Designing a helical minibinder against a bacterial tail tube protein

This site poses the problem of gripping a helix with few handholds. The target helix, from residue 143 to 157, is rich in alanine, so a binder must find shape complementarity against methyl groups and the occasional methionine or valine. The neighbouring loops add exposed backbone and an arginine.

The target is a bacterial tail tube protein: MAHMHYKGTGKFHSFRGQLTDAAGGNQRKIRIQGSVGAIAWRITKFQIMSNVTLSATATVDHVVKVWREEQSSVPTGSAVIDIEDDELLAVGVYAQGASLEYTQNIIFDNALFVRNIWITHTDNDGADSVNYYIELEEVKISASGMAQLAVAAARRTIG

The starting binder has 87 residues: SSIFKFKEKFKGMTKEEFIELMEKVTKEFLKMYEEFKKSKDSSEGFDIFLKKFKKLMKKLRKKYGLNGDELEEFADFMIDFEEYLNN

The two are predicted to dock like this:
């Protein structure tokens, strides 16, 4: 069953910030202010940018993930990207070496959320920070859309 | 049809009994949704809604002996049935 049970409002909110690779700075809450009524949010833009770009000699690897829930721990040194994880809302990867640079940013399916979301950073080289930009749209959610959100949330906690 | 294999999912229940159950559960759900629409803070309203919804699902699981897969199918059916009631 595939239902698109929301209507975009055209009301956007943006957040920018920086994450480090150390405890205390490698996870941040993106605070969602509650709104009146049956309101949810979706991610419409997500981009990352290393503090150190276009350096001929620097090796930089960033994995930035956006999550439905706070992560109890954030890996250091390497990160596994599990695209099948339904807690994952978006992923950004940036890698730079001596002769190679690439970036990849993915927002997963128009996933809806109604609570604060969380952003984490893992850097395999230790010291580099990453910049992020994220844009959210407020959407109106129907009864059917709420049912889908509630079923998904209940499955995660009814074991 | 959307109402398939309900005997397998709700053992010993007649078709009429299943429809009555679905109407009752769907009406409870719609009441929870109307409360959510009136919330002053949608984040807080969703937490209240989810708590009530989980309680309903747990009650159904206990009463009818549903496993995780059967509960998921029931919830999916509830979504389809809600659309039926609104048309």
């Amino acid at each position: 069953m595939a239902h698109m049970h929301y209507k975009g409002t055209g009301k956007f909110h943006s957040f920018r910030g920086q994450l480090t690779d150390a405890a205390g700075g490698n996870q941040r809450k993106i605070r969602i202010q509650g709104s009146v009524g049956a309101i949810a949010w979706r991610i419409t833009k997500f981009q990352i940018m290393s503090n150190v770009t276009l350096s001929a000699t620097a090796t930089v690897d960033h994995v930035v993930k956006v999550w439905r829930e706070e992560q109890s721990s954030v890996p250091t040194g390497s990160a596994v990207i599990d695209i099948e994880d339904d807690e994952l809302l978006a992923v950004g990867v940036y890698a730079q070496g001596a002769s190679l640079e690439y970036t990849q940013n993915i927002i997963f399916d128009n996933a809806l959320f109604v609570r604060n979301i969380w952003i984490t950073h893992t850097d395999n080289d230790g010291a580099d920070s990453v910049n992020y930009y994220i844009e959210l749209e407020e959407v109106k959610i129907s009864a059917s859309g709420m049912a889908q959100l509630a079923v998904a949330a209940a499955r995660r906690t009814i074991g | 049809s959307s109402i398939f294999k309900f005997k397998e999912k709700f053992k010993g229940m007649t078709k009429e009994e299943f429809i009555e159950l679905m109407e009752k559960v769907t009406k409870e759900f719609l009441k929870m949704y109307e409360e959510f629409k009136k919330s002053k803070d949608s984040s807080e309203g969703f937490d209240i809604f989810l708590k009530k919804f989980k309680k309903l699902m747990k009650k159904l699981r206990k009463k009818y002996g549903l496993n995780g897969d059967e509960l998921e199918e029931f919830a999916d059916f509830m979504i389809d049935f809600e659309e039926y009631l609104n048309n």

All structures here are predicted, and each outcome is computed from them rather than measured. Every mutant is made from the best design so far, the incumbent, and compared with it.

1. L50->E + E83->Q. Binder L50 rests on target A150 and A153, and binder E83 hydrogen-bonds to target H3. With these changes, predicted binding stays flat, and the starting design remains the incumbent. E50 forms a salt bridge with target R115, while Q83 only grazes target H5. The new charge pair may offset the lost packing.

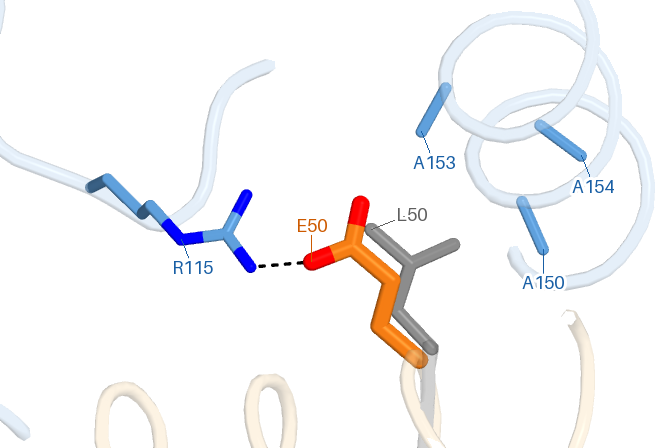
L50->E near target R115, A150, A153 and A154, with the old side chain gray, the new one orange and the target blue. Dashes in these pictures mark polar contacts in a single prediction; a bond that most other predictions lack is treated as absent in the text.

2. F36->Y + D47->G. Binder F36 lies against target A38 and M146, and binder D47 pairs with target R115. Predicted binding deteriorates, and the mutant is dropped. No reliable complex emerges. Glycine removes the charge and favors helices poorly, but the two changes cannot be separated here.

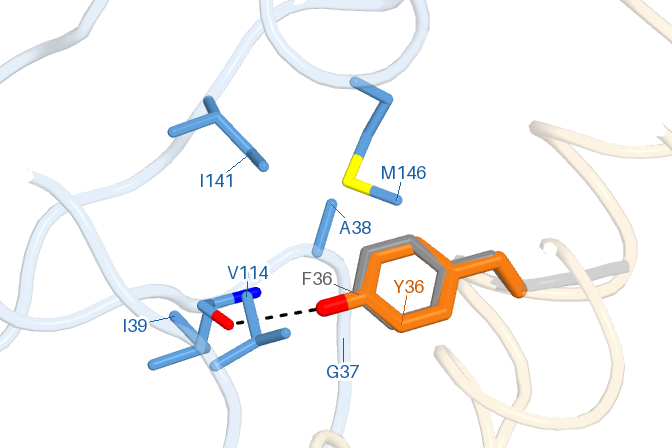
F36->Y beside target A38, I39, V114 and M146.

3. Y33->D. The binder's tyrosine covers target A38, S142, A143 and M146 and hydrogen-bonds to the backbone of target I141. Predicted affinity declines, so the incumbent stays. The model cannot place this mutant with confidence. A short, charged side chain is probably a poor substitute for a ring on this largely nonpolar patch.

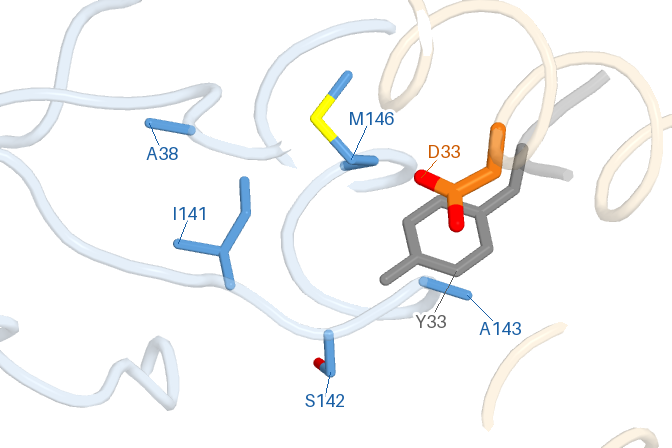
Y33->D beside target A38, I141, S142, A143 and M146.

4. Y33->D + D80->E + E82->T. The same tyrosine is replaced along with two binder acids that have no steady target contact. In the modelled complex, this mutant is expected to bind about as favorably as the incumbent, which is retained. D33 keeps contact with target A143 and M146, T82 reaches target A143 and S144, and E80 stays free. Binder D41 also pairs with target R31. These additions may compensate for the missing ring, so the cost of D33 appears to depend on context.

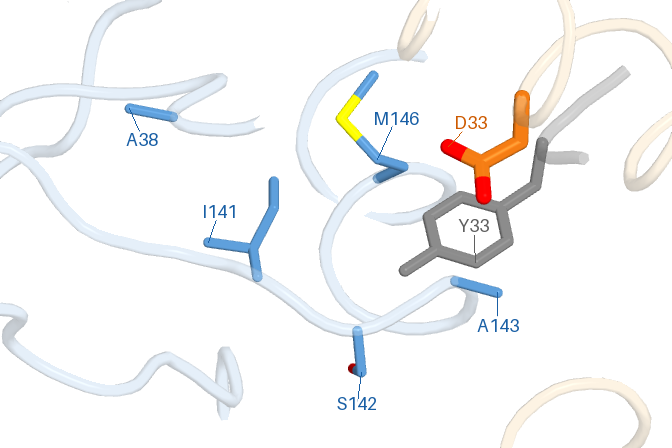
Y33->D with target A38, I141, S142, A143 and M146.

5. Y33->F + F36->Y. Both binder rings touch target A38 and M146, and Y33 also bonds to the target backbone at I141. Modelled engagement persists essentially unchanged, and neither change is kept. F33 preserves the packing without the hydrogen bond, while Y36 gains one to the backbone of target I39. One polar contact seems to be traded for another.

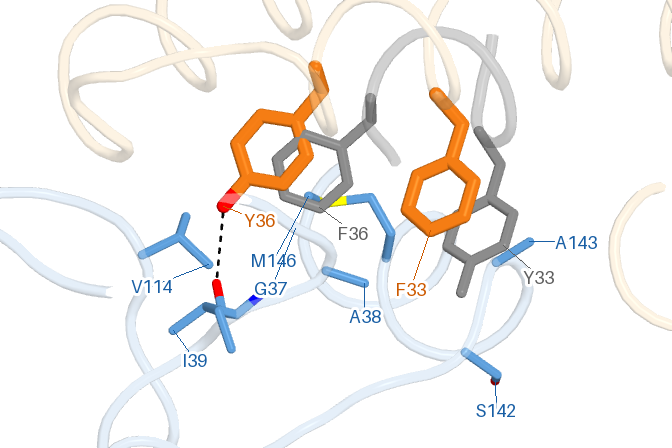
Y33->F + F36->Y among target A38, I39, S142, A143 and M146.

6. F29->Y + F77->M. Binder F29 sits on target A143 and A147, whereas binder F77 has no lasting target contact. When both are changed, predicted binding goes up, and this mutant becomes the incumbent. Y29 keeps the packing and adds hydrogen bonds to the backbone of both alanines. Binder S43 also engages target V114, R115 and N116. M77 stays off the interface, making the hydroxyl the likelier cause, though it is not tested alone.

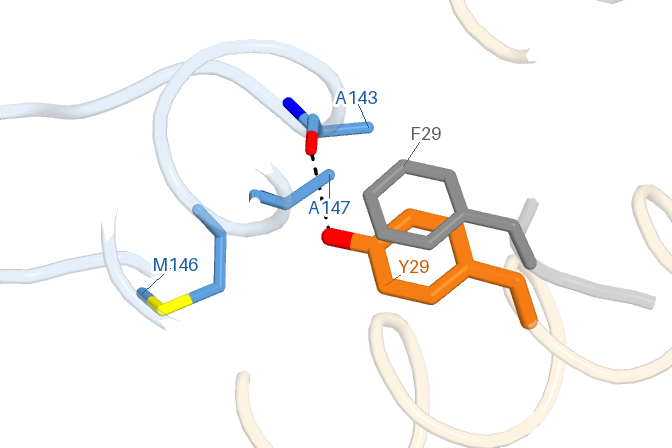
F29->Y against target A143, M146 and A147.

7. S39->N + R61->N. Binder S39, in a loop, brushes target V36 and G37, and binder R61 makes no steady contact. Predicted binding holds steady, leaving the incumbent in place. Both asparagines are as uninvolved as their predecessors, which probably explains the indifference.

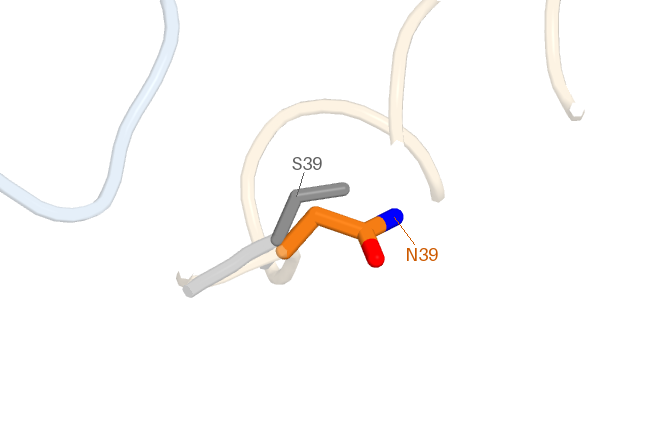
S39->N, with no target residue close enough to be drawn.

8. D69->E. This binder aspartate has no persistent partner on the target. Predicted affinity shows no real departure from the incumbent, and the change is set aside. Glutamate keeps the charge and extends the reach, but forms no steady contact either.

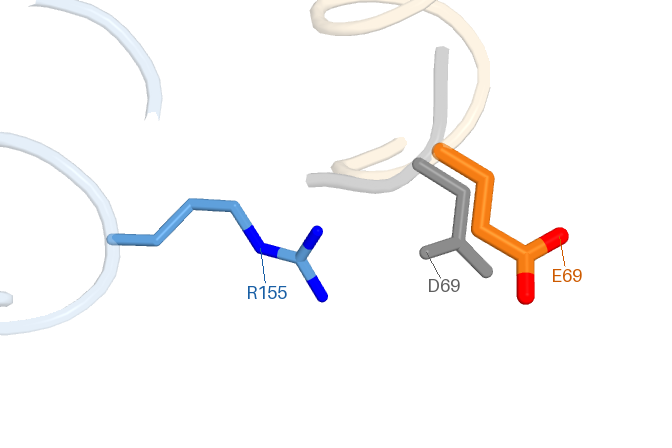
D69->E near target R155.

9. L50->S. The binder's leucine spans target A150 and A153. The mutant is predicted to bind less favorably than the incumbent and is discarded. S50 loses touch with the target, and contacts rearrange along the target loop at residues 35 to 38. Serine seems too short either to cover the alanines or to reach target R115 as glutamate does.

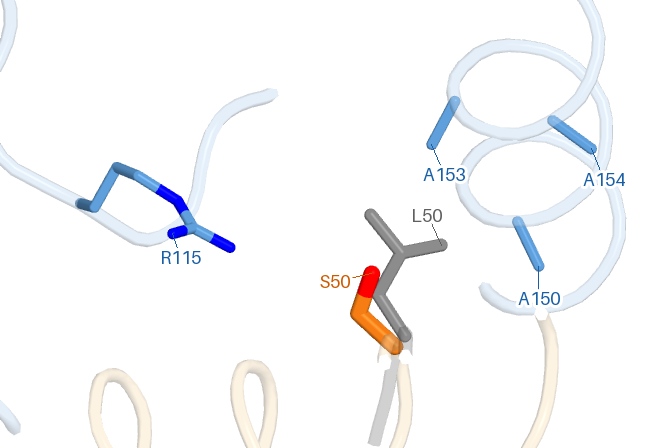
L50->S near target R115, A150, A153 and A154.

10. D47->P + K54->R. Binder D47 bridges to target R115, while binder K54 lies on target A154 and hydrogen-bonds to target T157. Modelled engagement wanes, so the incumbent stands. P47 makes no steady contact, and R54 keeps the bond to T157 but leaves A154. The lost salt bridge and proline's disruption of a helix are plausible causes, though R54 may contribute.

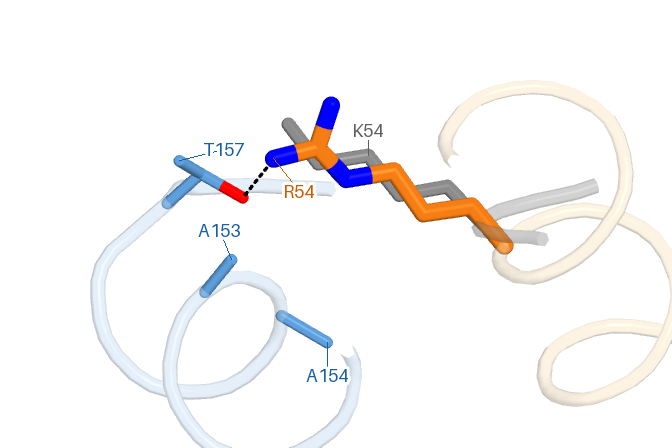
K54->R beside target A153, A154 and T157.

11. Y33->D + F53->E. Binder Y33 covers the patch around target A143 and M146, and binder F53 covers target A150 and V151. With both replaced, predicted binding falls sharply, and the mutant is dropped. No dependable binding arrangement is found. Putting carboxylates on two nonpolar patches probably sacrifices packing and adds the cost of stripping water from the charges.

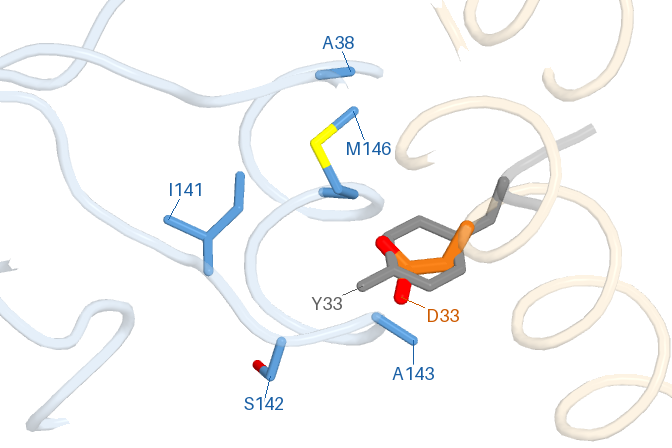
Y33->D near target A38, I141, S142, A143 and M146.

12. K37->Y + L50->V. Binder K37 lies against target G37 and A38, with a backbone hydrogen bond to G37, and binder L50 sits on target A150 and A153. Predicted binding deteriorates severely, and neither change survives. The complex is too uncertain to read contacts from. Valine may be too short, or tyrosine may crowd the target loop.

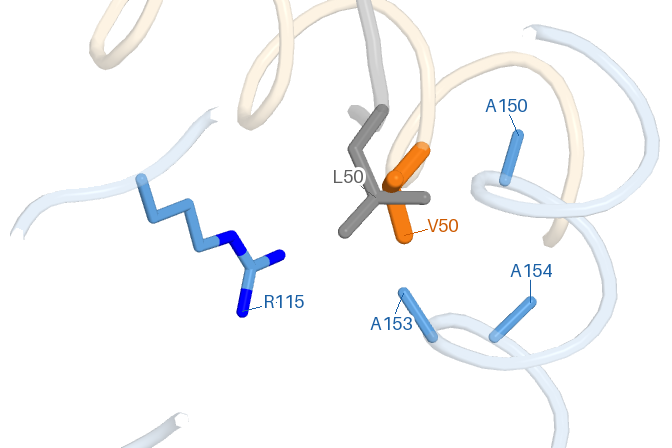
L50->V near target R115, A150, A153 and A154.

13. Y33->F + S43->N. Binder Y33 supplies packing and its bond to the target's I141 backbone. Binder S43 touches target R115 and hydrogen-bonds to target V114 and N116. Predicted affinity improves, giving a new incumbent. F33 retains the packing, so the hydroxyl appears dispensable. N43 holds R115 and N116 but loses the backbone bond to V114, which binder F36 now touches. These contacts do not clearly explain the gain.

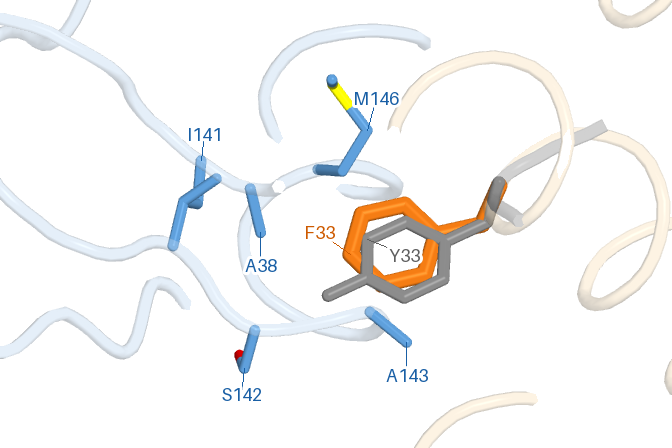
Y33->F against target A38, I141, S142, A143 and M146.

14. L50->I. The binder's leucine still contacts target A150 and A153. In the modelled complex, the mutant is expected to bind about as favorably as the incumbent, so leucine stays. Isoleucine covers the same alanines, suggesting that branching matters little when size and hydrophobicity are preserved.

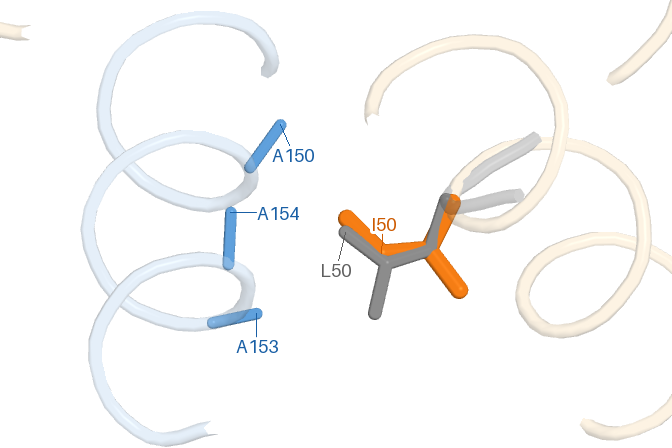
L50->I against target A150, A153 and A154.

15. F36->Y + S42->T + I79->G. Binder F36 touches target V114 and M146, binder S42 bonds to the V114 backbone, and binder I79 leans on target S144. Modelled engagement intensifies, and all three changes carry forward. Y36 stays on M146 and bonds to the backbone of target I39. T42 preserves the serine's bond, G79 hardly reaches S144, and binder A75 meets target A147. Less bulk at 79 may let the helices settle together. Since Y36 also appears in mutants that bring no gain, it cannot take sole credit.

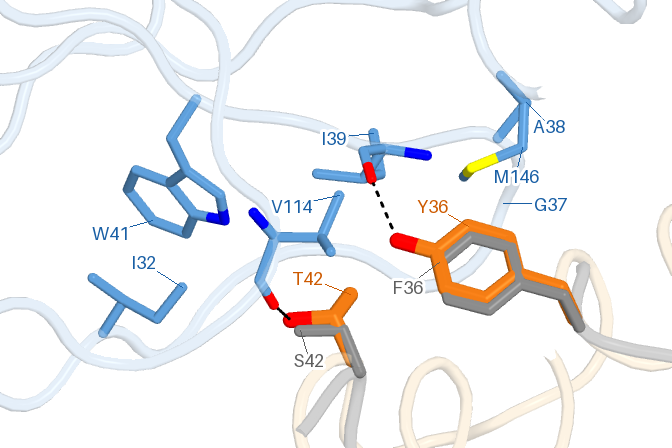
F36->Y + S42->T among target I39, W41, V114 and M146.

16. D76->L. The binder's aspartate touches and hydrogen-bonds to target Q148. If leucine takes its place, predicted binding goes up, and the mutant becomes the incumbent. L76 packs against target Q148 and V151, apparently finding nonpolar surface worth more than the hydrogen bond. Binder D80 now bonds to target S144 and binder E82 touches target A143, although binder D69 loses a salt bridge it had acquired with target R155.

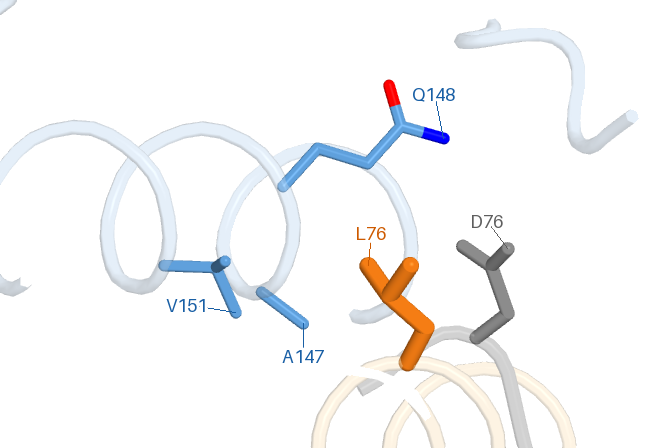
D76->L beside target A147, Q148 and V151.

17. F49->I + L50->F + F53->M. These binder residues touch, respectively, target M146, A150 and A153, and A150 and V151. Predicted binding holds level, and the incumbent is kept. I49 makes only glancing contact, F50 shifts to target A153 and A154, and M53 extends to target A147. The surface seems to accept a redistribution of hydrophobic bulk.

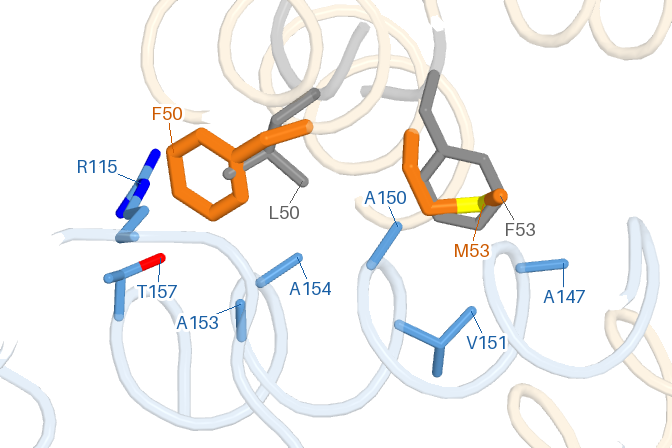
L50->F + F53->M along target A147, A150, V151, A153 and A154.

18. K55->R + F81->P. Neither binder residue contacts the target steadily. Predicted affinity is about the same, and the changes are not adopted. Both replacements remain off the interface. Binder D80 and E82 lose their target contacts, perhaps because proline disturbs their helix, while binder T42 gains packing on target V114.

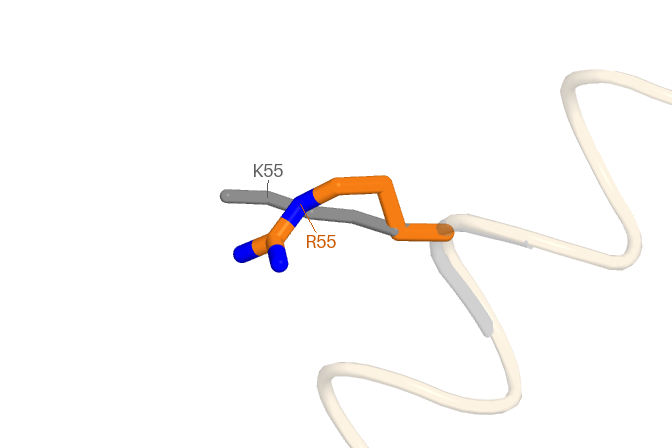
K55->R, with no target residue near enough to be drawn.

The best design is mutant 16, which carries F29->Y + Y33->F + F36->Y + S42->T + S43->N + D76->L + F77->M + I79->G. It is predicted to bind far better than the start, with a confidently modelled interface.

Its sequence is: SSIFKFKEKFKGMTKEEFIELMEKVTKEYLKMFEEYKKSKDTNEGFDIFLKKFKKLMKKLRKKYGLNGDELEEFALMMGDFEEYLNN

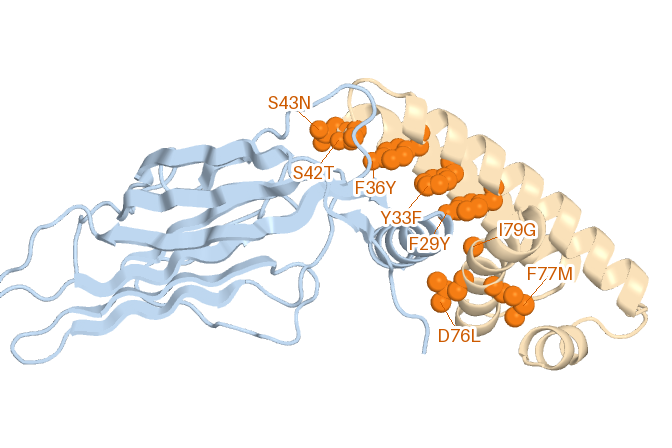
The whole final complex, with the target pale blue, the binder pale orange and side chains that differ from the start as orange spheres.

The predictions favor a binder that wraps the target's alanine-rich helix in large, mostly nonpolar side chains. Binder rings at 29, 33, 36, 46 and 49 gather around target A143, M146 and A147, with tyrosines at 29 and 36 also reaching target backbone. Further along, binder L50, F53 and L76 cover target A150, V151 and A153. Leucine is favored over aspartate at 76, and isoleucine serves as well as leucine at 50.

Polar contacts frame this core. Binder T42 and N43 hydrogen-bond to the target loop at V114 to N116, binder D47 and E72 pair with target R115 and R155, and binder K54 and D80 bond to target T157 and S144.

The predictions disfavor serine at binder position 50 and acids on the nonpolar patches, unless other contacts compensate. Glycine or proline at 47, glutamate at 53, and tyrosine at 37 with valine at 50 are also best avoided, though each is seen only in combination.